# Side-chain swaps in an antibody Fv against a DUF4242 protein

The target was a DUF4242 domain-containing protein from a Chloroflexota bacterium, possibly a single domain of it.

Target sequence: MLFLVEASVDAANTAALDTLFDAFRRDAARAAGELVEVHVSRNLNRAYVVIEHTDGLGLEATLREQLTFESIDQVRLVGAELADVKAVRGEARFLVEWDFPPTLTMETYLARKKEKAPLYAQIPEVTFLRTYVREDMVKCLCFYDGPDSAAVCRARDIVGAPVHRLSELQGAPVNVG

Starting Fv sequence: VH: QVQLQQSRAELARPGASVKMSCKASGYTFTKNVIQWVKQRPGQALEWIGYINLGRGETKNNQKFKDKATLTADKSSSTAYMQLSSLTSDDSAVYYCARQEGLGRYWGQGTTLTVSS VL: DIVLTQSPAILSVTPGDSVSLSCRASQSVYQDLHWYQQRSHESPRLLITYADILVSGIPSRFSGNGSGTDFTLNINSVETEDFGMYFCQQEDLLPFTFGGGTKLEIK

Modelled complex:
């Protein structure tokens, strides 16, 4: 199972970020989990930490013993294999969040994703990397590479997907797990 | 075959209140959100709001904030809508709808007639 | 509120004709636009979700396209059971809103 942790951070303080991510890696391991990837939004001052765990039991409690964060939520990886994500660290340049309407189901989301994926060929300078979908259907997080945020917005227009928040990600690479 | 069961037609006087229901039967839904929609004769559909059966959370169209109160009974998978301070403009068919998978399931509608 | 404008208001056709119905949003709804059929004295029936995804059990003569503000519902070779009202709905921004409808009627 995969879990997304979100925390407010000072994106300019790289030493504090390094300390924070080392603590997340250590405490995830102490909870019998594994840190998959970490990203920092420079423009939102927000950290996004993905942790693999067998069942999530005790994960939040263990992390909160020494760490402060706003939320932890179960997510599903879409559009990539977990092993490949673990092998490729910190290369994503952009994150787009879409806050879902309450009527959207996982089945409809996945059907739409499948239908629209080939349309990314129309904007070859942008690469769709992977998506995390919250299992409670609150939002999704889509990772991209591209030359700039305007290109990513054009890619979202091509696939017909909303842009509720767009983050320019800092290079805070996740060690291979 | 899969439909939501809505309560029967209502007759009411101006100024009264009515409460109508929407219940799933013969089907186990995984999505907890129920929407309510109004349709006056010969007119377009109007979205009233939704309620989450599991958490009781609601969102109402501002137009219906003081008109419609959405409630739920989680144990029976039943949503309720109360309409208050009725006027002739409230005479309509009221539908509930619930999303599951790629489908959207609608009740048969409850007709409300408000007459003096 | 997002206003959805449907055109034409009434479309008179002979069975076998192919038709297109328009829905225009007052601002971008991306692809969060859905098409409904409502026959006389019946509940609405979802035909197309997210602009162009055909709902299970809906005949393949129905299709949708569009993104942003301009959307189309297509019916290839209209059948007698297709006569009735057609509505679009957006679910991008609360409150959710419906178009005024297009009546498809026999010529």
């Amino acid at each position: 199972m995969l879990f997304l942790v979100e925390a407010s951070v000072d994106a300019a303080n790289t030493a504090a970020l390094d300390t924070l991510f080392d603590a997340f890696r250590r405490d995830a391991a102490r909870a019998a989990g594994e840190l998959v990837e970490v990203h920092v939004s420079r423009n939102l001052n927000r950290a996004y930490v993905v942790i693999e765990h067998t069942d999530g039991l005790g994960l939040e409690a263990t992390l909160r013993e020494q760490l402060t964060f706003e939320s932890i939520d179960q997510v599903r990886l879409v559009g990539a294999e977990l092993a490949d994500v673990k092998a490729v660290r910190g290369e994503a340049r952009f994150l787009v969040e879409w806050d879902f309407p309450p009527t959207l189901t996982m089945e409809t989301y996945l059907a739409r994703k499948k239908e629209k994926a080939p349309l990314y060929a129309q904007i070859p300078e942008v690469t769709f990397l992977r998506t995390y979908v919250r299992e409670d259907m609150v939002k999704c997080l889509c990772f991209y590479d591209g030359p700039d945020s305007a290109a990513v917005c054009r890619a979202r227009d091509i696939v017909g997907a909303p842009v509720h928040r767009l983050s320019e990600l800092q290079g805070a690479p996740v060690n291979v797990g | 075959q899969v439909q939501l069961q809505q309560s029967r037609a209502e007759l009411a006087r101006p100024g009264a209140s009515v409460k109508m229901s929407c219940k799933a039967s013969g089907y186990t839904f995984t999505k907890n959100v129920i929407q309510w929609v109004k349709q006056r004769p010969g007119q377009a559909l109007e979205w009233i709001g939704y309620i989450n059966l599991g958490r009781g959370e609601t969102k109402n169209n501002q137009k219906f904030k003081d008109k419609a109160t959405l409630t739920a009974d989680k144990s029976s998978s039943t949503a309720y809508m109360q309409l208050s301070s009725l006027t002739s403009d409230d005479s309509a068919v009221y539908y509930c709808a619930r999303q599951e998978g790629l489908g959207r399931y609608w009740g048969q509608g409850t007709t409300l007639t408000v007459s003096s | 509120d997002i206003v959805l404008t449907q055109s034409p208001a009434i479309l008179s056709v002979t069975p076998g004709d192919s038709v297109s119905l328009s829905c225009r949003a007052s601002q971008s709804v991306y692809q969060d636009l859905h098409w409904y059929q409502q026959r006389s004295h019946e509940s609405p029936r979802l035909l197309i979700t997210y602009a162009d995804i055909l709902v299970s059990g809906i005949p393949s003569r129905f299709s949708g396209n569009g993104s942003g503000t301009d959307f189309t519902l297509n019916i290839n070779s209209v059948e007698t059971e297709d006569f009735g009202m057609y509505f679009c709905q957006q679910e991008d921004l609360l409150p959710f809103t419906f178009g005024g409808g297009t009546k498809l009627e026999i010529k």

The site took in a target loop from Pro101 to Thr105, the following helix with Thr108, Arg112 and Lys116, and a second loop around Gly160 and Pro162. The heavy chain lay mainly against the first loop and the start of the helix, while the light chain reached all three regions. Residues are numbered sequentially along each chain, not by an antibody numbering scheme. All structures and effects were computed, and none was confirmed by experiment.

## Step 1: light-chain D92E

Introducing light-chain D92E was predicted to raise binding. In CDR-L3, Asp92 had only grazed target Pro162, whereas Glu92 formed a hydrogen bond with target His164. Glutamate carries the same charge one methylene farther out, and that reach probably helped. Although heavy-chain Gln99 lost contact with target Thr105, this variant became the running best.

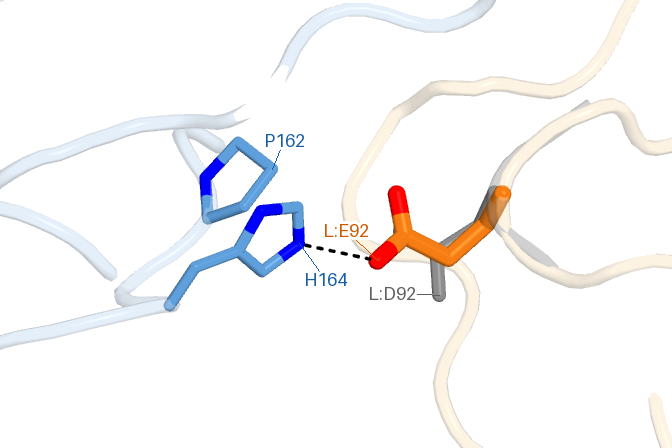
Light-chain D92E near target Pro162 and His164, with the old side chain in gray, the new one in orange and target residues in blue. Here and below, any dashes link polar atoms that lie close in one sampled model; the text counts only contacts that most of the models share.

## Step 2: heavy-chain V33F and light-chain Y50P

According to the model, heavy-chain V33F with light-chain Y50P likely diminished binding severely. Heavy-chain Val33 in CDR-H1 had rested on target Pro102, and light-chain Tyr50 in CDR-L2 had spanned target Trp98, Leu104, Thr108 and Arg112. The variant could not be placed reliably. Phenylalanine may have crowded the loop, or proline may have removed a broad contact and strained the backbone. Neither swap was kept.

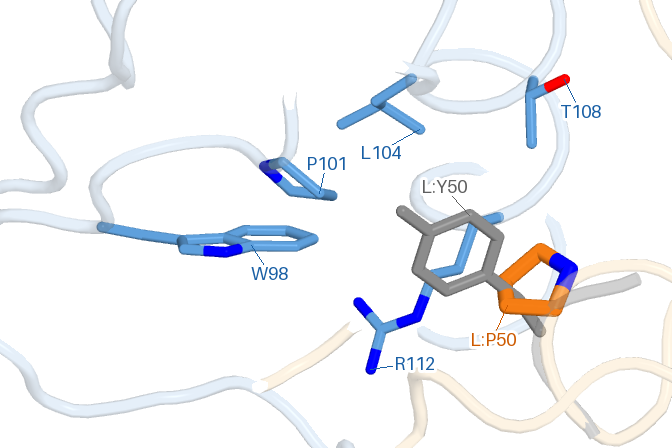
Light-chain Y50P laid onto the earlier design's pose, with target Trp98, Leu104, Thr108 and Arg112.

## Step 3: light-chain Y30F

When light-chain Y30F was introduced into the running best, predicted binding was greatly weakened. Both rings at this CDR-L1 position lay against target Ala161 and Pro162, so the contacts did not explain the loss. The only chemical difference was the hydroxyl, which hinted that some polarity was useful here. Tyr30 stayed.

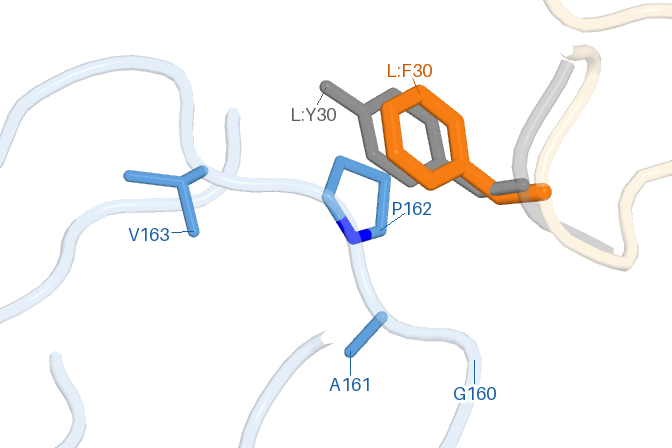
Light-chain Y30F beside the target loop from Gly160 to Val163.

## Step 4: heavy-chain Y50W and light-chain Y50A

Introducing heavy-chain Y50W and light-chain Y50A was predicted to lower binding sharply, and no dependable pose emerged. The heavy-chain tyrosine, in CDR-H2, had touched target Pro102, where tryptophan would need more room. On the light chain, alanine could hardly cover the surface that tyrosine had covered between target Trp98 and Arg112. Either swap could have been responsible, and both were dropped.

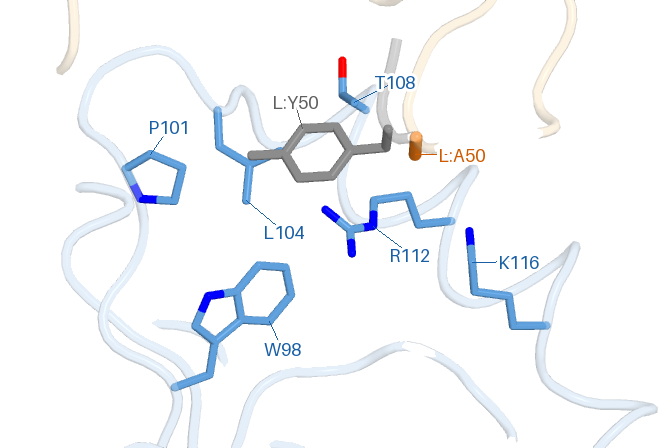
Light-chain Y50A with target Trp98, Leu104, Thr108 and Arg112.

## Step 5: heavy-chain L102A

The model indicated that heavy-chain L102A likely diminished binding. Leu102 in CDR-H3 had packed against Glu107 and Thr108 of the target helix, but alanine only brushed these residues and target Thr105. A methyl group was apparently too short to fill the space, so leucine was retained.

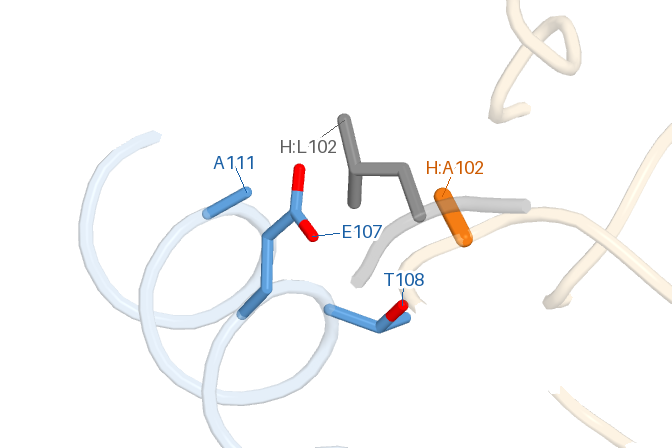
Heavy-chain L102A beside target Glu107, Thr108 and Ala111.

## Step 6: light-chain Y30N and D32E

When light-chain Y30N and D32E were introduced together, predicted binding improved. In CDR-L1, the small, polar Asn30 kept contact with target Pro162 but gave up Ala161. Asp32 had scarcely reached target Pro101, while the longer Glu32 formed a salt bridge with target Arg112.

The pose also shifted. Heavy-chain Val33 moved from target Pro102 to Thr103, which heavy-chain Tyr50 now touched too. Heavy-chain Lys31 lost its hydrogen bonds to the target backbone at Pro102 and Leu104, and heavy-chain Asn52 gained one at Pro102. The new charge pair was a plausible source of the gain, though neither swap was isolated. Both entered the running best.

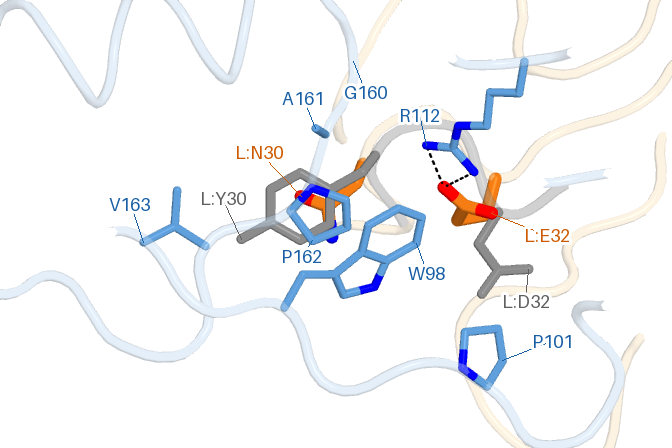
Light-chain Y30N and D32E with target Pro101, Arg112, Ala161 and Pro162.

## Step 7: heavy-chain V33I and light-chain L93E

Introducing heavy-chain V33I and light-chain L93E was predicted to raise binding. Isoleucine sat on target Thr103 as valine had, keeping the branched shape while adding a carbon. Position 93 in CDR-L3 had no lasting target contact with either residue.

Elsewhere, light-chain Glu32 and Phe96 settled against target Pro101 and Pro102, respectively. Heavy-chain Asn52 and light-chain Tyr50 lost hydrogen bonds involving target Pro102 and Lys116, and heavy-chain Leu102 left target Glu115. A closer fit around the prolines may have outweighed these losses. Both swaps were carried forward.

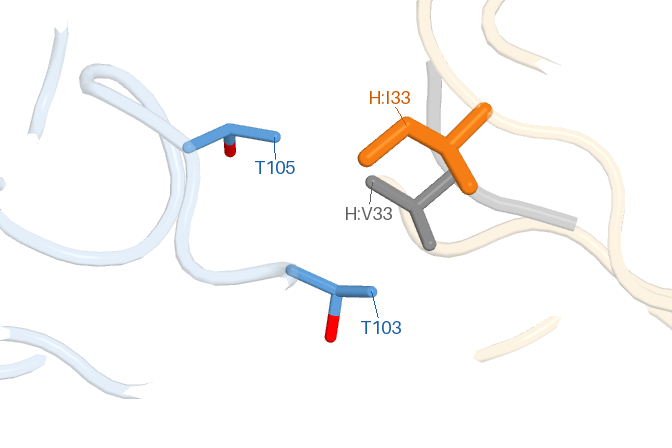
Heavy-chain V33I beside target Thr103 and Thr105.

## Step 8: heavy-chain Y50H with light-chain E32Y and I53P

By the model's account, heavy-chain Y50H with light-chain E32Y and I53P likely diminished binding drastically, leaving the pose uncertain. Heavy-chain Tyr50 had contacted target Thr103, light-chain Glu32 had paired with target Arg112, and light-chain Ile53 in CDR-L2 had lain along target Glu115 and Lys116. Neutral tyrosine could not replace the salt bridge, and proline may have distorted CDR-L2, but the effects could not be separated. All three swaps were discarded.

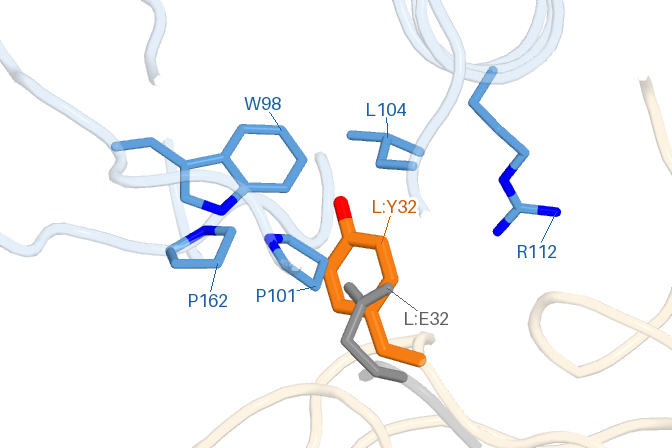
Light-chain E32Y with target Trp98, Pro101, Leu104 and Arg112.

## Step 9: light-chain E91R

When light-chain E91R was introduced, predicted binding was much weakened, and the model found no convincing arrangement. Glu91 in CDR-L3 had hydrogen-bonded to target Thr103 in the starting design, but by now it only skimmed target residues 101 to 103. Such light contact did not explain the loss, although arginine changed both size and charge close to the interface. Glu91 was kept.

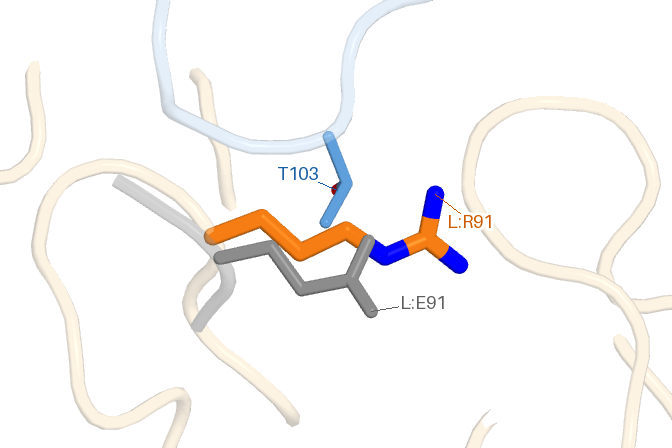
Light-chain E91R laid onto the earlier design's pose, beside target Thr103.

## Step 10: heavy-chain G101L and light-chain L94F

Introducing heavy-chain G101L and light-chain L94F was predicted to lower binding. The backbone of Gly101 in CDR-H3 had hydrogen-bonded to target Glu107 and Thr108. Leucine kept the Thr108 bond but merely packed against Glu107. In CDR-L3, Phe94 added target Thr103 to the Pro102 contact that leucine had made. The extra bulk may have cost more in backbone fit than it returned in packing, and the pair was set aside.

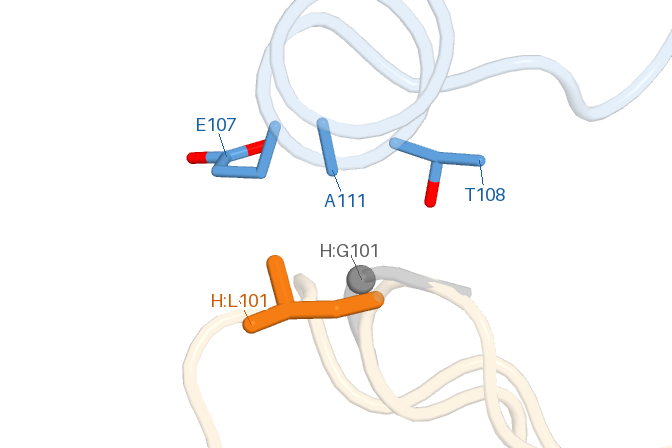
Heavy-chain G101L beside target Glu107, Thr108 and Ala111.

## Step 11: light-chain E91V

The model suggested that light-chain E91V likely diminished binding severely, with no trustworthy pose. Thus a small hydrophobic residue fared as poorly as a long cation. Since Glu91 lay only loosely against target residues 101 to 103, its carboxylate may have mattered for the shape or charge of the binding surface. It again stayed.

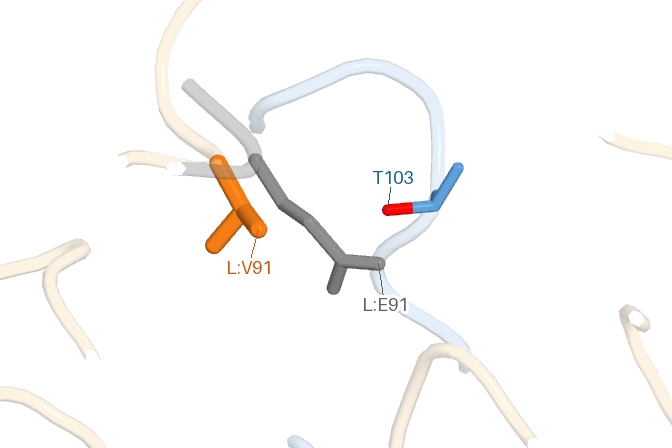
Light-chain E91V near target Thr103.

## Step 12: heavy-chain T58I and E100D with light-chain F96G

When heavy-chain T58I and E100D were introduced with light-chain F96G, predicted binding improved. Position 58 in CDR-H2 made no steady target contact before or after. In CDR-H3, Asp100 remained near the like charge of target Glu107, as glutamate had. Gly96 in CDR-L3 gave up the phenylalanine's contacts with target Pro102 and Thr103, and heavy-chain Gly101 lost its bond to target Glu107.

These contacts did not account for the gain. Removing the ring may have relieved crowding, or the shorter acid may have eased repulsion. All three swaps joined the running best.

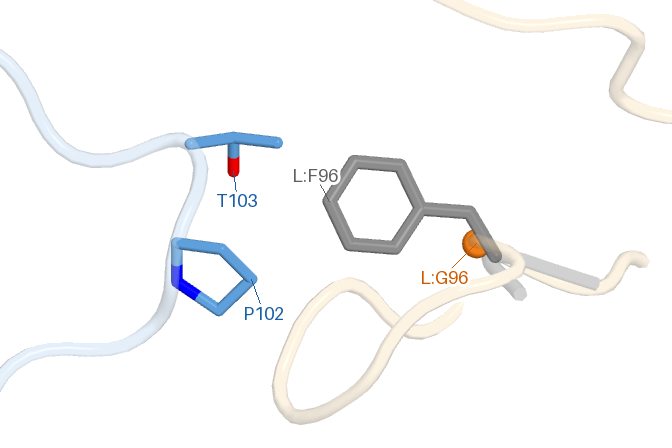
Light-chain F96G beside target Pro102 and Thr103.

## Step 13: heavy-chain D100L and light-chain Q31L

Introducing heavy-chain D100L and light-chain Q31L was predicted to lower binding. Leu100 removed the like-charge pairing with target Glu107 but hardly touched that residue. In CDR-L1, Leu31 rested on target Gly160 just as glutamine had. Both swaps may have given up favorable hydration without gaining useful packing. Neither was retained.

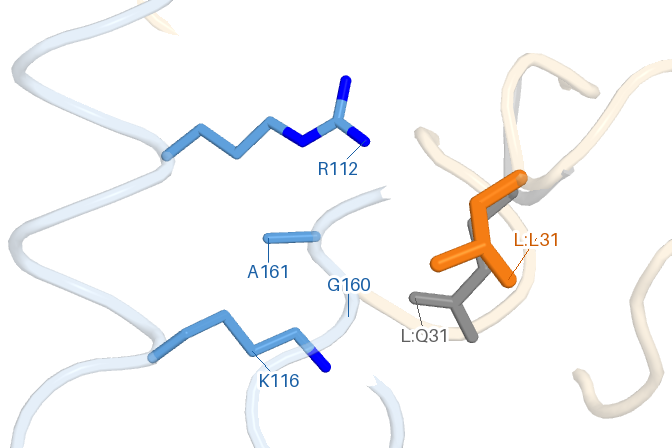
Light-chain Q31L with target Arg112, Lys116, Gly160 and Ala161.

## Step 14: light-chain Y50K

In the model, light-chain Y50K likely diminished binding profoundly, and the complex could not be placed with confidence. Tyr50 had lain against target Thr108 and Arg112. Lysine removed the flat ring and would bring a positive charge toward the arginine. This single swap supported what the proline and alanine variants had hinted, that the position probably needed a broad aromatic face. Tyrosine remained.

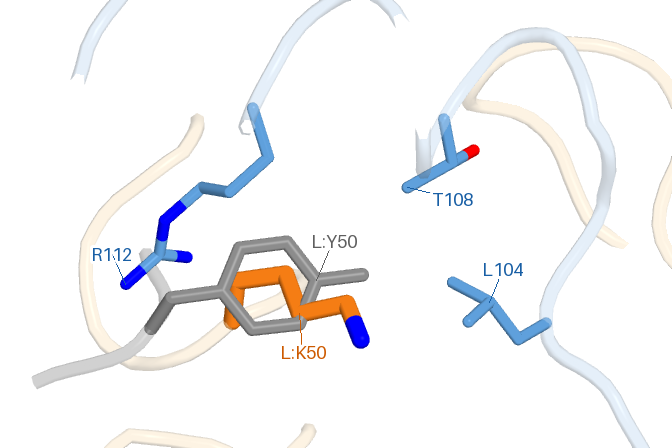
Light-chain Y50K with target Leu104, Thr108 and Arg112.

## Step 15: light-chain E92S

When light-chain E92S was introduced, predicted binding was weakened. Glu92 no longer bonded to target His164 at this stage, and both it and serine only grazed target Pro101 and Pro102. Direct contacts therefore offered no explanation, though a long acidic side chain may have suited the nearby charges. Glutamate was kept.

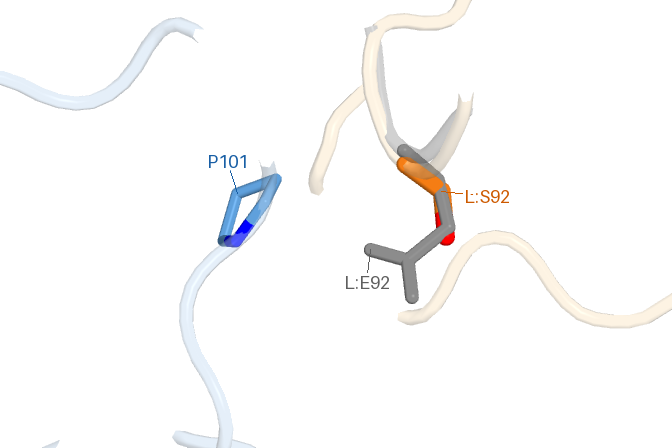
Light-chain E92S near target Pro101.

## Step 16: light-chain L94I

Introducing light-chain L94I was predicted to leave binding essentially intact. Both isomers packed against target Pro102, suggesting that the proline ring accepted an aliphatic partner of this size with either branching. The running best kept leucine.

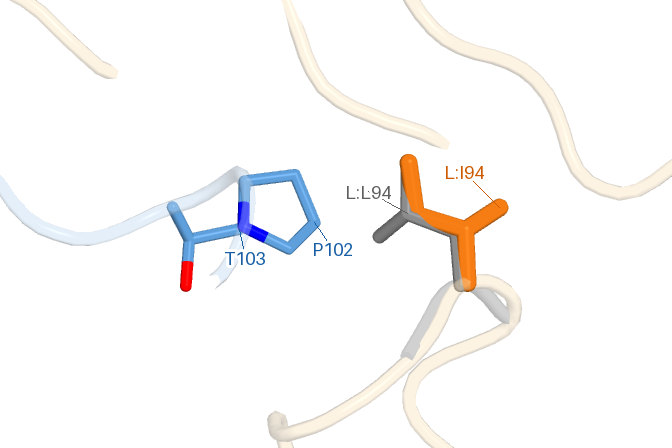
Light-chain L94I beside target Pro102 and Thr103.

## Step 17: heavy-chain D100L and light-chain E92V

According to the model, heavy-chain D100L with light-chain E92V likely diminished binding greatly. Leu100 now packed against target Glu107, while Val92 kept only a faint contact with target Pro101. Heavy-chain Gly101 regained its bond to target Glu107, and light-chain Gln31 and Tyr50 gained hydrogen bonds to target Lys116. However, light-chain Glu32 lost both its contact with target Pro101 and its salt bridge to Arg112. That loss may have outweighed the new bonds, though it could not be assigned to one swap. Both were dropped.

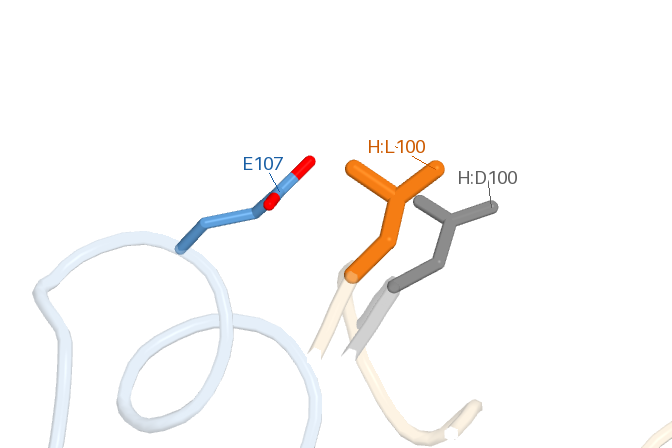
Heavy-chain D100L beside target Glu107.

## The best design

The best design came from step 12 and was predicted to bind far better than the start, with a confidently modelled interface. It carried heavy-chain V33I, T58I and E100D, and light-chain Y30N, D32E, D92E, L93E and F96G.

Its sequence: VH: QVQLQQSRAELARPGASVKMSCKASGYTFTKNIIQWVKQRPGQALEWIGYINLGRGEIKNNQKFKDKATLTADKSSSTAYMQLSSLTSDDSAVYYCARQDGLGRYWGQGTTLTVSS VL: DIVLTQSPAILSVTPGDSVSLSCRASQSVNQELHWYQQRSHESPRLLITYADILVSGIPSRFSGNGSGTDFTLNINSVETEDFGMYFCQQEEELPGTFGGGTKLEIK

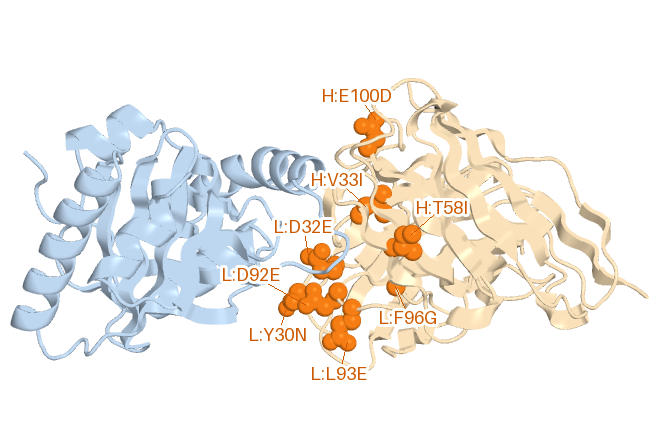
The whole final complex, with the target in pale blue, the binder in pale orange and the side chains that differ from the start as orange spheres.

## What this target wants from a binder

On the target helix, the predictions favored an aromatic ring at light-chain 50 against Thr108 and Arg112, with light-chain Glu32 reaching that same arginine. Light-chain Asp52 and Ile53 completed this patch at target Lys116, although neither was tested alone. Heavy-chain 102 needed more than alanine's reach, and heavy-chain Gly101 supplied a backbone hydrogen bond to target Thr108.

Around target residues 102 to 105, the favored design used medium aliphatic side chains at heavy-chain 33 and light-chain 94, together with heavy-chain Tyr50, and needed no ring at light-chain 96. At the rim, it placed polar light-chain Asn30 and Gln31 against target Pro162 and Gly160, while heavy-chain Arg55 bonded to the backbone of target Asp136. Glutamate was preferred at light-chain 91 and 92 despite little direct contact.

The predictions argued against removing the light-chain Tyr50 ring, replacing those glutamates, or putting phenylalanine at light-chain 30. Both variants with leucine at heavy-chain 100 also fared worse, each alongside another swap, so an apparent charge clash with target Glu107 was not reason enough to remove the acid.